Side-chain replacements in a nanobody against a carrier domain protein

The target was a carrier domain-containing protein from Magnetococcaceae, possibly a single domain of the full protein, and the binder was a 118-residue nanobody. Every structure and outcome here came from computer prediction, and none was measured in a lab.

Target sequence: MQQATIAAILAEAITELNRQLPAESRLQSQDSETILVGEGGVLDSLSLITLFVAVEEQLQEQLDLSLSLLDAMADEGNMAHFHTLGRLTQWLVEQA

Starting nanobody: QVKLEESGGGLVQAGGSLRLSCAASGSTSSIFSMGWFRQAPGKEREFVADIFIFWGYSYYADSVKGRFTIYRDNYKNTVYLQMNSLKPEDTAVYYCNALDMRTREYYWGQGTQVTVSS

Structure prediction before any mutation:
Amino acid sequence: MQQATIAAILAEAITELNRQLPAESRLQSQDSETILVGEGGVLDSLSLITLFVAVEEQLQEQLDLSLSLLDAMADEGNMAHFHTLGRLTQWLVEQA
Amino acid sequence: QVKLEESGGGLVQAGGSLRLSCAASGSTSSIFSMGWFRQAPGKEREFVADIFIFWGYSYYADSVKGRFTIYRDNYKNTVYLQMNSLKPEDTAVYYCNALDMRTREYYWGQGTQVTVSS
Repeated sequence: MQQATIAAILAEAITELNRQLPAESRLQSQDSETILVGEGGVLDSLSLITLFVAVEEQLQEQLDLSLSLLDAMADEGNMAHFHTLGRLTQWLVEQA
Repeated sequence: QVKLEESGGGLVQAGGSLRLSCAASGSTSSIFSMGWFRQAPGKEREFVADIFIFWGYSYYADSVKGRFTIYRDNYKNTVYLQMNSLKPEDTAVYYCNALDMRTREYYWGQGTQVTVSS
């Protein structure tokens, strides 16, 4: 239940981000291997922050989950959780 | 409320090296990334390199990959750009920037001139 809701939140946030990006800067896939941060990724710093602000807002609205993704991004130990869409999805499920 | 101070620019012969520095001061606790852009006369400002301050992850424009290295100090208030194997086409004003994660806005330094002679 929560995994499906979290996955839908991430998918909608990516779709909205892509609408704001030029075609060559867009995420081309939304599977568990899609790279968000790291080698092979296409998102710059501003796009990452924009994406995660949108996700944070939807987690509060849809799941009443008060989670600061931006604070998590400021923690050196959390980078691996943001590496791929699958890693982030699983990490968010564990926070719910 | 963030002030960026660049230093390290100058004149260097092709094949040489320079290290640029950018020190951030003020309300720096919400800066997510710092980086470098450059602008040659008559051209648009172009991306050079960026580093995520807390994660230490860095990425580069293709034109400088393998020649330039961006890195941060231990306190994450200063970033450096080590520029090796410089070419005349690297001649530009280099601007430091910082991205504030709360406001999602960039701060910019005044720029430092790098001139590479053949």

Residues are numbered sequentially along each chain, without an antibody numbering scheme. The starting design used all its binding loops. Binder F32 in CDR1 and L99, M101 and R104 in CDR3 gathered around target I49, on a largely hydrophobic helical surface. Binder S33, D50 and Y59 hydrogen-bonded to target S45. In CDR2, F52, F54, W55 and Y57 covered an area running from target V37 and G38 to M73, A74, M79 and F82. This design was the first running best.

1. The first mutant carried R102->S in CDR3, where the arginine had no consistent contact with the target. The replacement was predicted to make binding much weaker. Serine made no lasting contact either, while binder W55 lost target E76 and binder Y59 lost its hydrogen bond to the target S45 backbone. These small changes did not explain so large a drop.

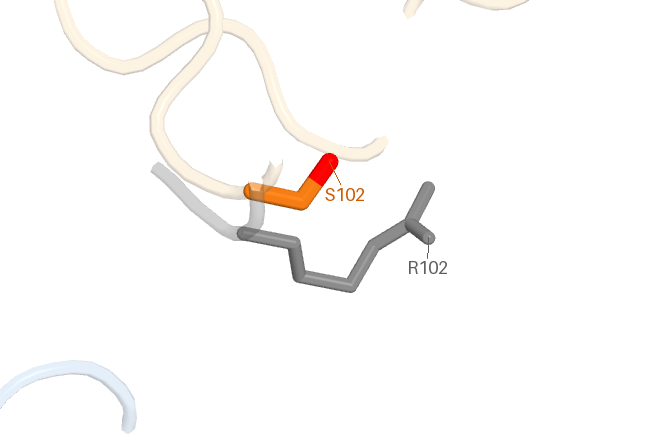
Binder R102->S, with no target residue near enough to draw; close-ups show the old side chain in gray, the new one in orange and target residues in blue. Throughout, dashed lines are the polar contacts of just the one model drawn; the text follows the consensus of the predictions, so the two can differ.

2. S33->Y replaced a small CDR1 residue that hydrogen-bonded to target S45. Predicted affinity for the target worsened sharply. The mutant could not be placed reliably on the target, perhaps because a tyrosine ring was too large for the space beside S45.

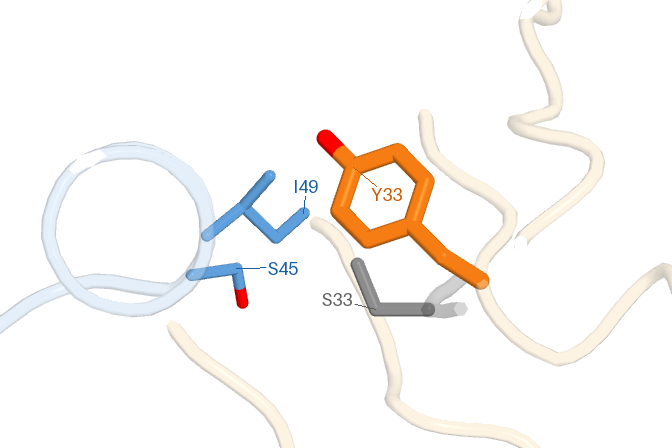
Binder S33->Y, shown with target S45 and I49.

3. D50->Y, in CDR2, changed another hydrogen-bond partner of target S45. Computed affinity diminished versus the running best. The tyrosine only grazed target L43, D44 and S45, and binder Y57 and Y59 switched backbone partners. The ring apparently offered little in return for the aspartate's hydrogen bond.

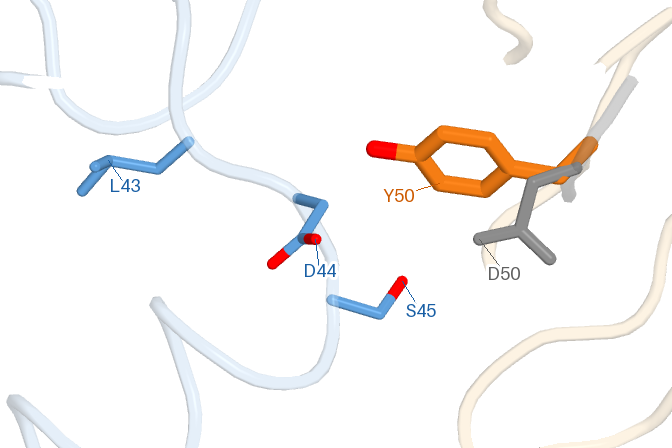
Binder D50->Y beside target L43, D44 and S45.

4. M101->Y altered a CDR3 methionine that lay against target I49 and L70. Binding was expected to be weaker with this replacement. Tyrosine kept those contacts, reached target A74 and hydrogen-bonded to target D71, but binder W55 and Y57 lost backbone hydrogen bonds. The stiffer ring may have gained locally at the expense of CDR2's fit.

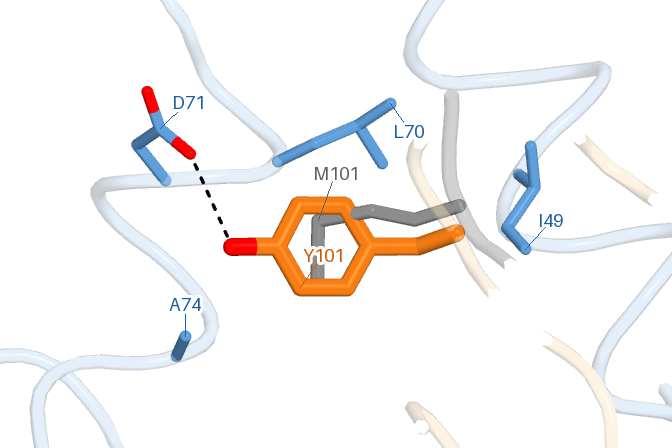
Binder M101->Y with target I49, L70, D71 and A74.

5. F32->T took a ring out of CDR1 that had rested on target S45, I49 and M73. Modelled affinity for the target fell steeply. No dependable binding arrangement emerged, and threonine was probably too short to cover the hydrophobic surface between I49 and M73.

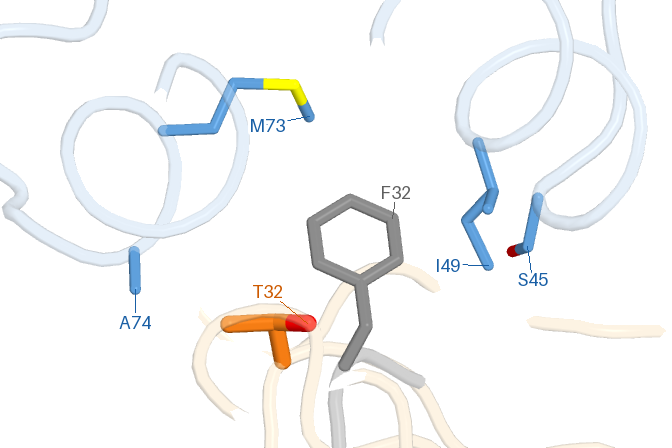
Binder F32->T, drawn with target S45, I49, M73 and A74.

6. D50->H put histidine in place of the CDR2 aspartate bonded to target S45. Predicted affinity was lower than that of the running best. Histidine merely brushed S45, and although binder F32 gained target L48, binder W55 and Y57 lost backbone hydrogen bonds. As with tyrosine, a ring seemed a poor substitute for a compact hydrogen-bond acceptor.

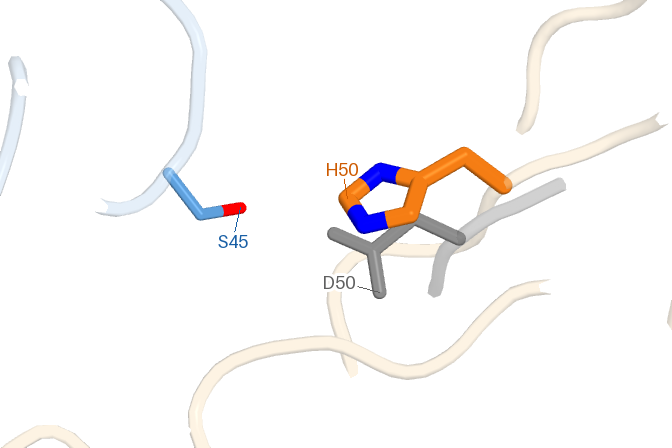
Binder D50->H next to target S45.

7. F52->Y added a hydroxyl to a CDR2 ring that touched target V37, S45 and L48. The replacement was predicted to make binding about the same, and it was not kept. Tyrosine retained only L48, and binder Y57 moved its backbone hydrogen bond from target G38 to E39. An aromatic ring against L48 may have been what mattered here.

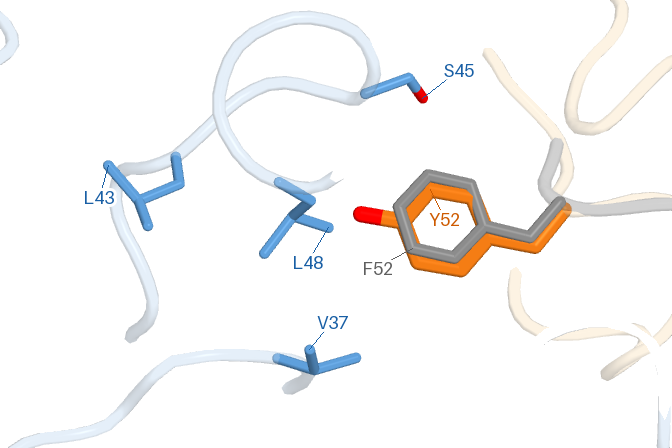
Binder F52->Y among target V37, L43, S45 and L48.

8. L99->W enlarged a CDR3 residue seated against target S45, L46 and I49. Computed affinity for the target worsened greatly. The prediction settled on no trustworthy complex, which suggested that tryptophan could not fit where leucine met this helix.

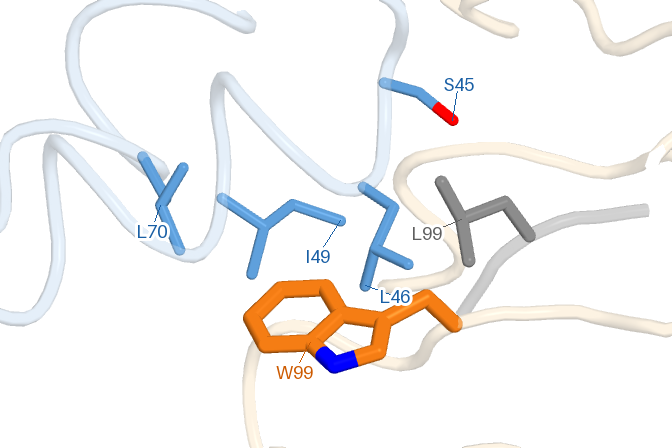
Binder L99->W with target S45, L46, I49 and L70.

9. R104->G removed a CDR3 side chain that lay along target L46 and I49. Expected affinity declined from the running best. Glycine kept only faint contact with L46, and binder Y57 traded target M79 for E39. Arginine has a long hydrocarbon stem that had probably served as hydrophobic cover, and glycine may also have loosened the loop.

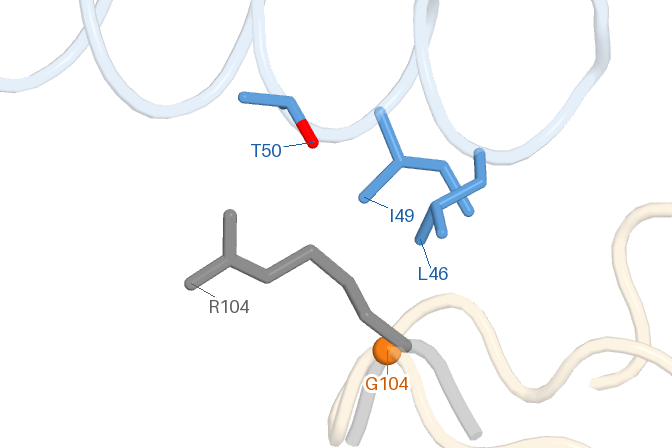
Binder R104->G near target L46, I49 and T50.

10. F32->R exchanged the CDR1 ring on target S45, I49 and M73 for a long, charged side chain. Binding was predicted to be far weaker. As with threonine, the mutant's position on the target was uncertain. Length alone apparently could not stand in for a broad nonpolar ring.

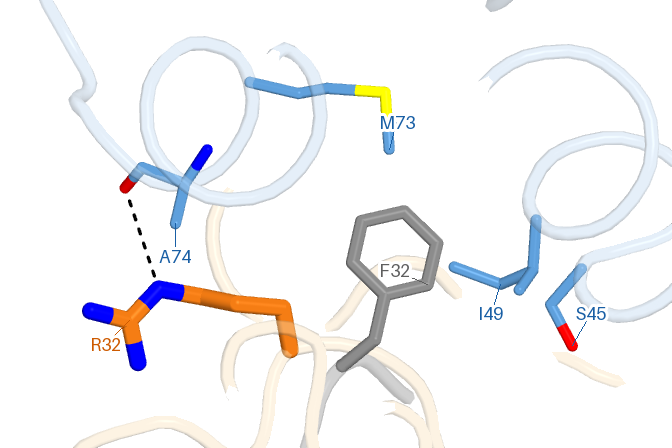
Binder F32->R, shown with target S45, I49, M73 and A74.

11. Y106->V changed a CDR3 tyrosine that only skimmed target L46. Predicted affinity for the target dropped heavily. Valine made firmer contact with L46, but the nanobody shifted. Binder F47 met target D44, while binder W55 lost target D75 and E76 and binder Y57 lost target M79. The ring may have helped to hold CDR3 in shape despite touching so little.

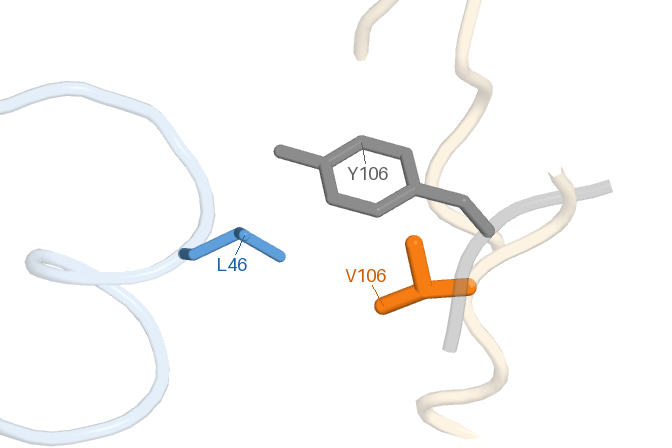
Binder Y106->V beside target L46.

12. M101->R introduced a positive charge where the CDR3 methionine touched target I49 and L70. Modelled affinity diminished versus the running best. Arginine kept L70 and formed a salt bridge with target D71, but gave up I49, and binder W55 again lost its hydrogen bond to the target D75 backbone. Like tyrosine, it seemed to gain too little from D71 to offset losses elsewhere.

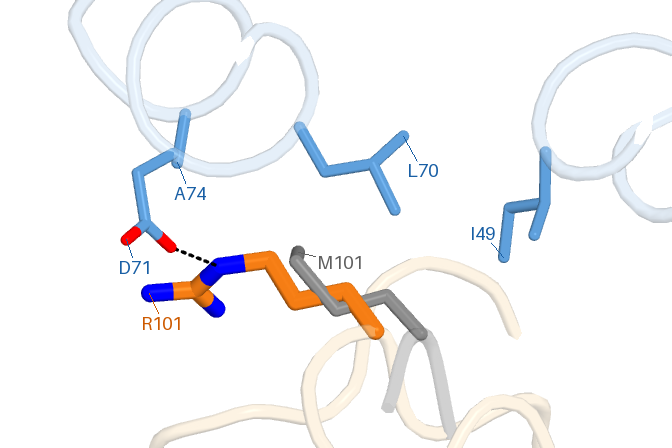
Binder M101->R with target I49, L70, D71 and A74.

13. L99->A shortened the CDR3 leucine that contacted target S45, L46 and I49. The replacement was expected to weaken binding severely. No reliable placement was found, suggesting that this way of sitting on the target depended on the leucine's bulk.

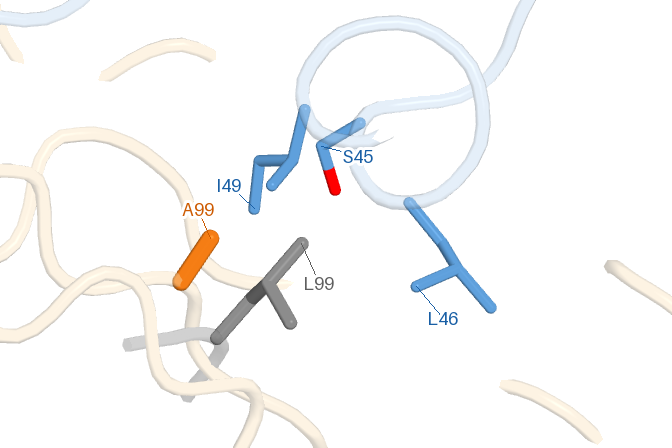
Binder L99->A near target S45, L46 and I49.

14. L99->F offered an aromatic ring in place of the same leucine on target S45, L46 and I49. Computed affinity for the target was much worse. The ring kept I49 and reached L70 but left S45 and L46, and the nanobody moved, with binder W55 losing target F82. The starting arrangement seemed to need leucine's shape as well as its hydrophobicity.

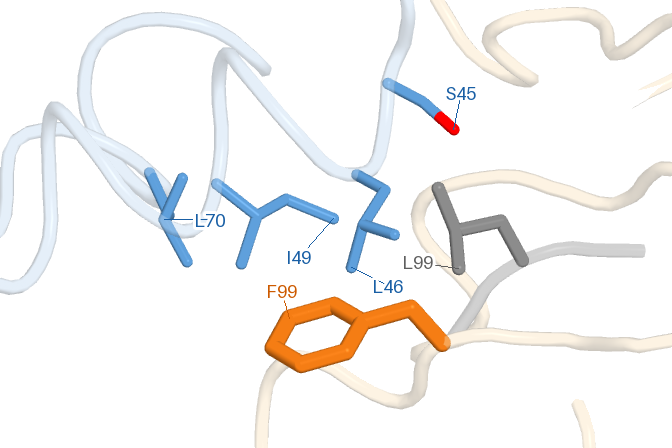
Binder L99->F, drawn with target S45, L46, I49 and L70.

15. Y59->L replaced a CDR2 tyrosine that leaned on target D44 and hydrogen-bonded to both the side chain and backbone of target S45. Predicted affinity improved, and this mutant became the running best. Leucine settled against the target loop at V42, L43 and D44, and the nanobody shifted, bringing its framework residues F37 and F47 onto target L46 and D44, respectively. In exchange, binder F32 left target S45 and I49, binder S33 lost its hydrogen bond, and binder D50 came near the like charge of target D44. The new loop and framework contacts probably outweighed these costs.

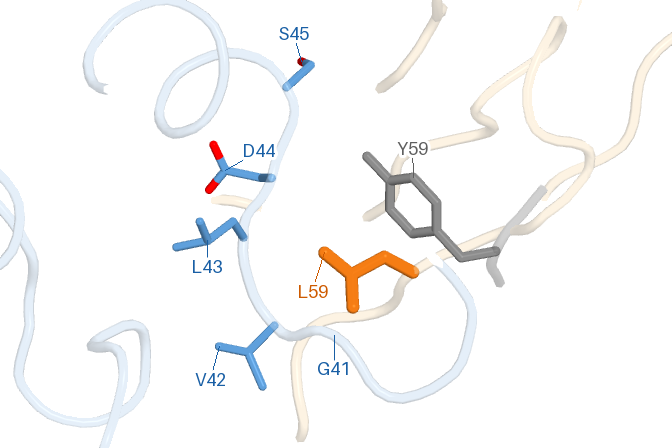
Binder Y59->L along target G41, V42, L43, D44 and S45.

16. F54->K was made in the design carrying L59, where this CDR2 ring lay over target A74, D75, E76 and M79. The replacement was predicted to make binding tighter, and it was carried forward. Lysine only brushed M79, and binder W55 lost its hydrogen bond to the target M73 backbone, so direct contacts did not account for the gain. A positive charge may have suited the neighborhood of acidic D75 and E76, although no salt bridge appeared.

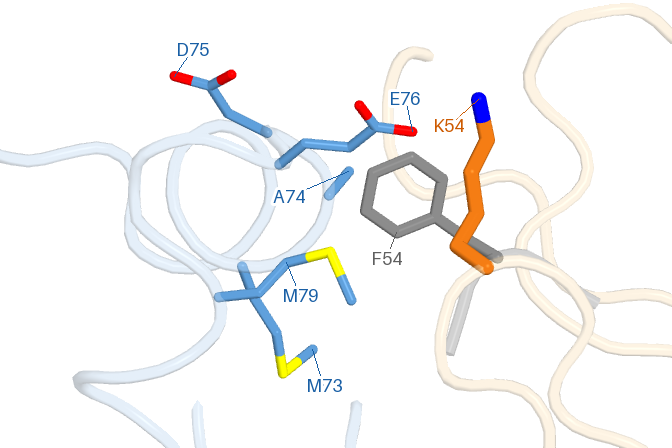
Binder F54->K with target M73, A74, D75, E76 and M79.

17. W55->I changed the CDR2 tryptophan that now spanned target V37, G38, M79 and H83. Modelled affinity for the target worsened markedly. Isoleucine held on to M79 alone, probably because it lacked the breadth to bridge the target's loop and helix.

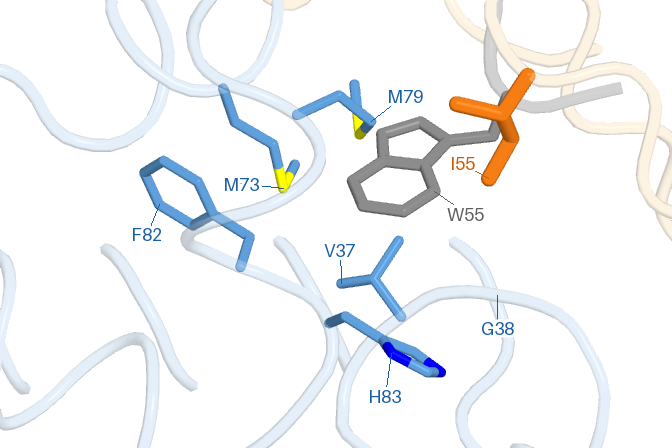
Binder W55->I among target V37, G38, M73, M79, F82 and H83.

18. L99->S placed a small polar residue in CDR3, where the leucine by now touched only target I49. Predicted affinity rose above that of the running best, and the replacement was kept. Serine barely reached target S45 and I49, but binder M101 and Y106 closed onto I49, and binder W55 regained its hydrogen bond to the target M73 backbone. After the shift that came with L59, a smaller residue apparently made room for its neighbors. Alanine had been tried only before that shift, so the contrast between the two may have reflected context more than chemistry.

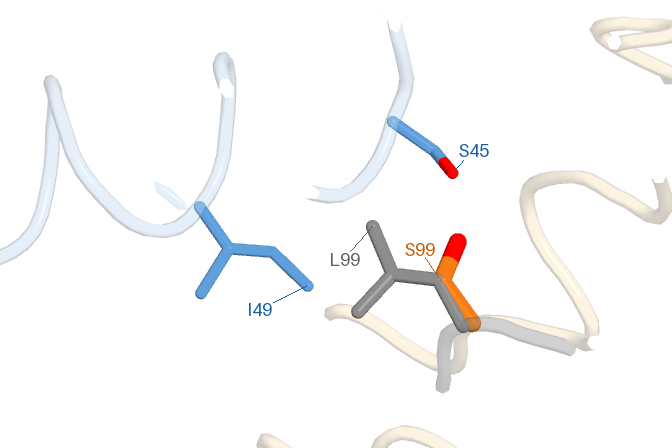
Binder L99->S beside target S45 and I49.

19. Y106->F removed the hydroxyl from a CDR3 tyrosine that now hydrogen-bonded to target S45 and lay against target S45, L46 and I49. Binding was expected to be essentially no different, and the running best stayed as it was. Phenylalanine lost the hydrogen bond but covered the same residues, suggesting that the ring did most of the work.

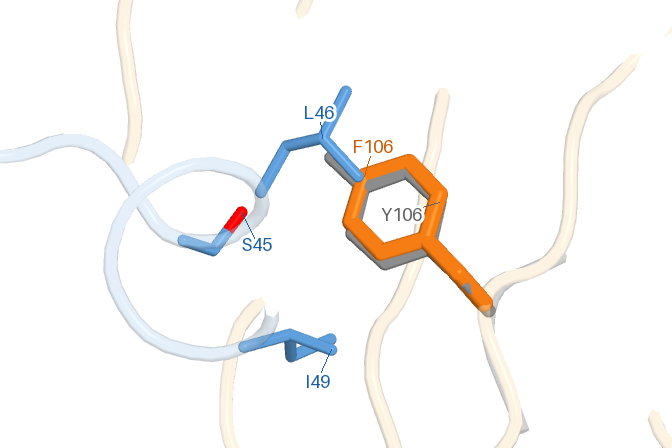
Binder Y106->F with target S45, L46 and I49.

The best design overall was mutant 18, which combined Y59->L, F54->K and L99->S. It was predicted to bind far better than the starting nanobody, and its interface was modelled with confidence.

Final nanobody: QVKLEESGGGLVQAGGSLRLSCAASGSTSSIFSMGWFRQAPGKEREFVADIFIKWGYSLYADSVKGRFTIYRDNYKNTVYLQMNSLKPEDTAVYYCNASDMRTREYYWGQGTQVTVSS

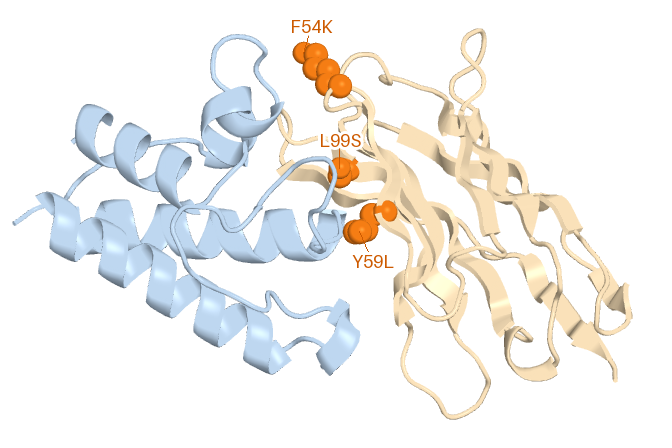
The whole final complex, with the target in pale blue, the binder in pale orange and the side chains that differ from the start as orange spheres.

Against this target, the predictions favored broad nonpolar cover with a few well-placed polar groups. Binder W55 supplied a large ring across target V37, G38, M79, F82 and H83. Aromatic residues also suited binder position 32, finally on target M73 and A74, position 52 on target L48, and position 106 on target L46 and I49. At 52 and 106, phenylalanine and tyrosine fared alike. Flexible M101 was preferred over target I49 and L70, and L59 on the target's V42 to D44 loop, with binder framework residues F37 and F47 close by.

Among polar groups, the predictions favored compact D50 hydrogen-bonding to target S45, and K54 near the target's acidic D75 and E76, where it ended up bonded to the A74 backbone. Binder R104 was preferred to glycine, and in the final complex it formed a salt bridge with target E56 and a hydrogen bond to target S68. Position 99 depended on how the nanobody sat, with leucine favored at the start and serine once L59 and K54 were in place.

The predictions argued against bulky rings at binder positions 33, 50 and 99, against giving up the rings at 32, 55 and 106, and against reaching for target D71 from position 101, though all of these except 55 were tried only in the starting design. They also favored keeping binder R102, a reminder that a residue with no steady target contact was not necessarily free to change.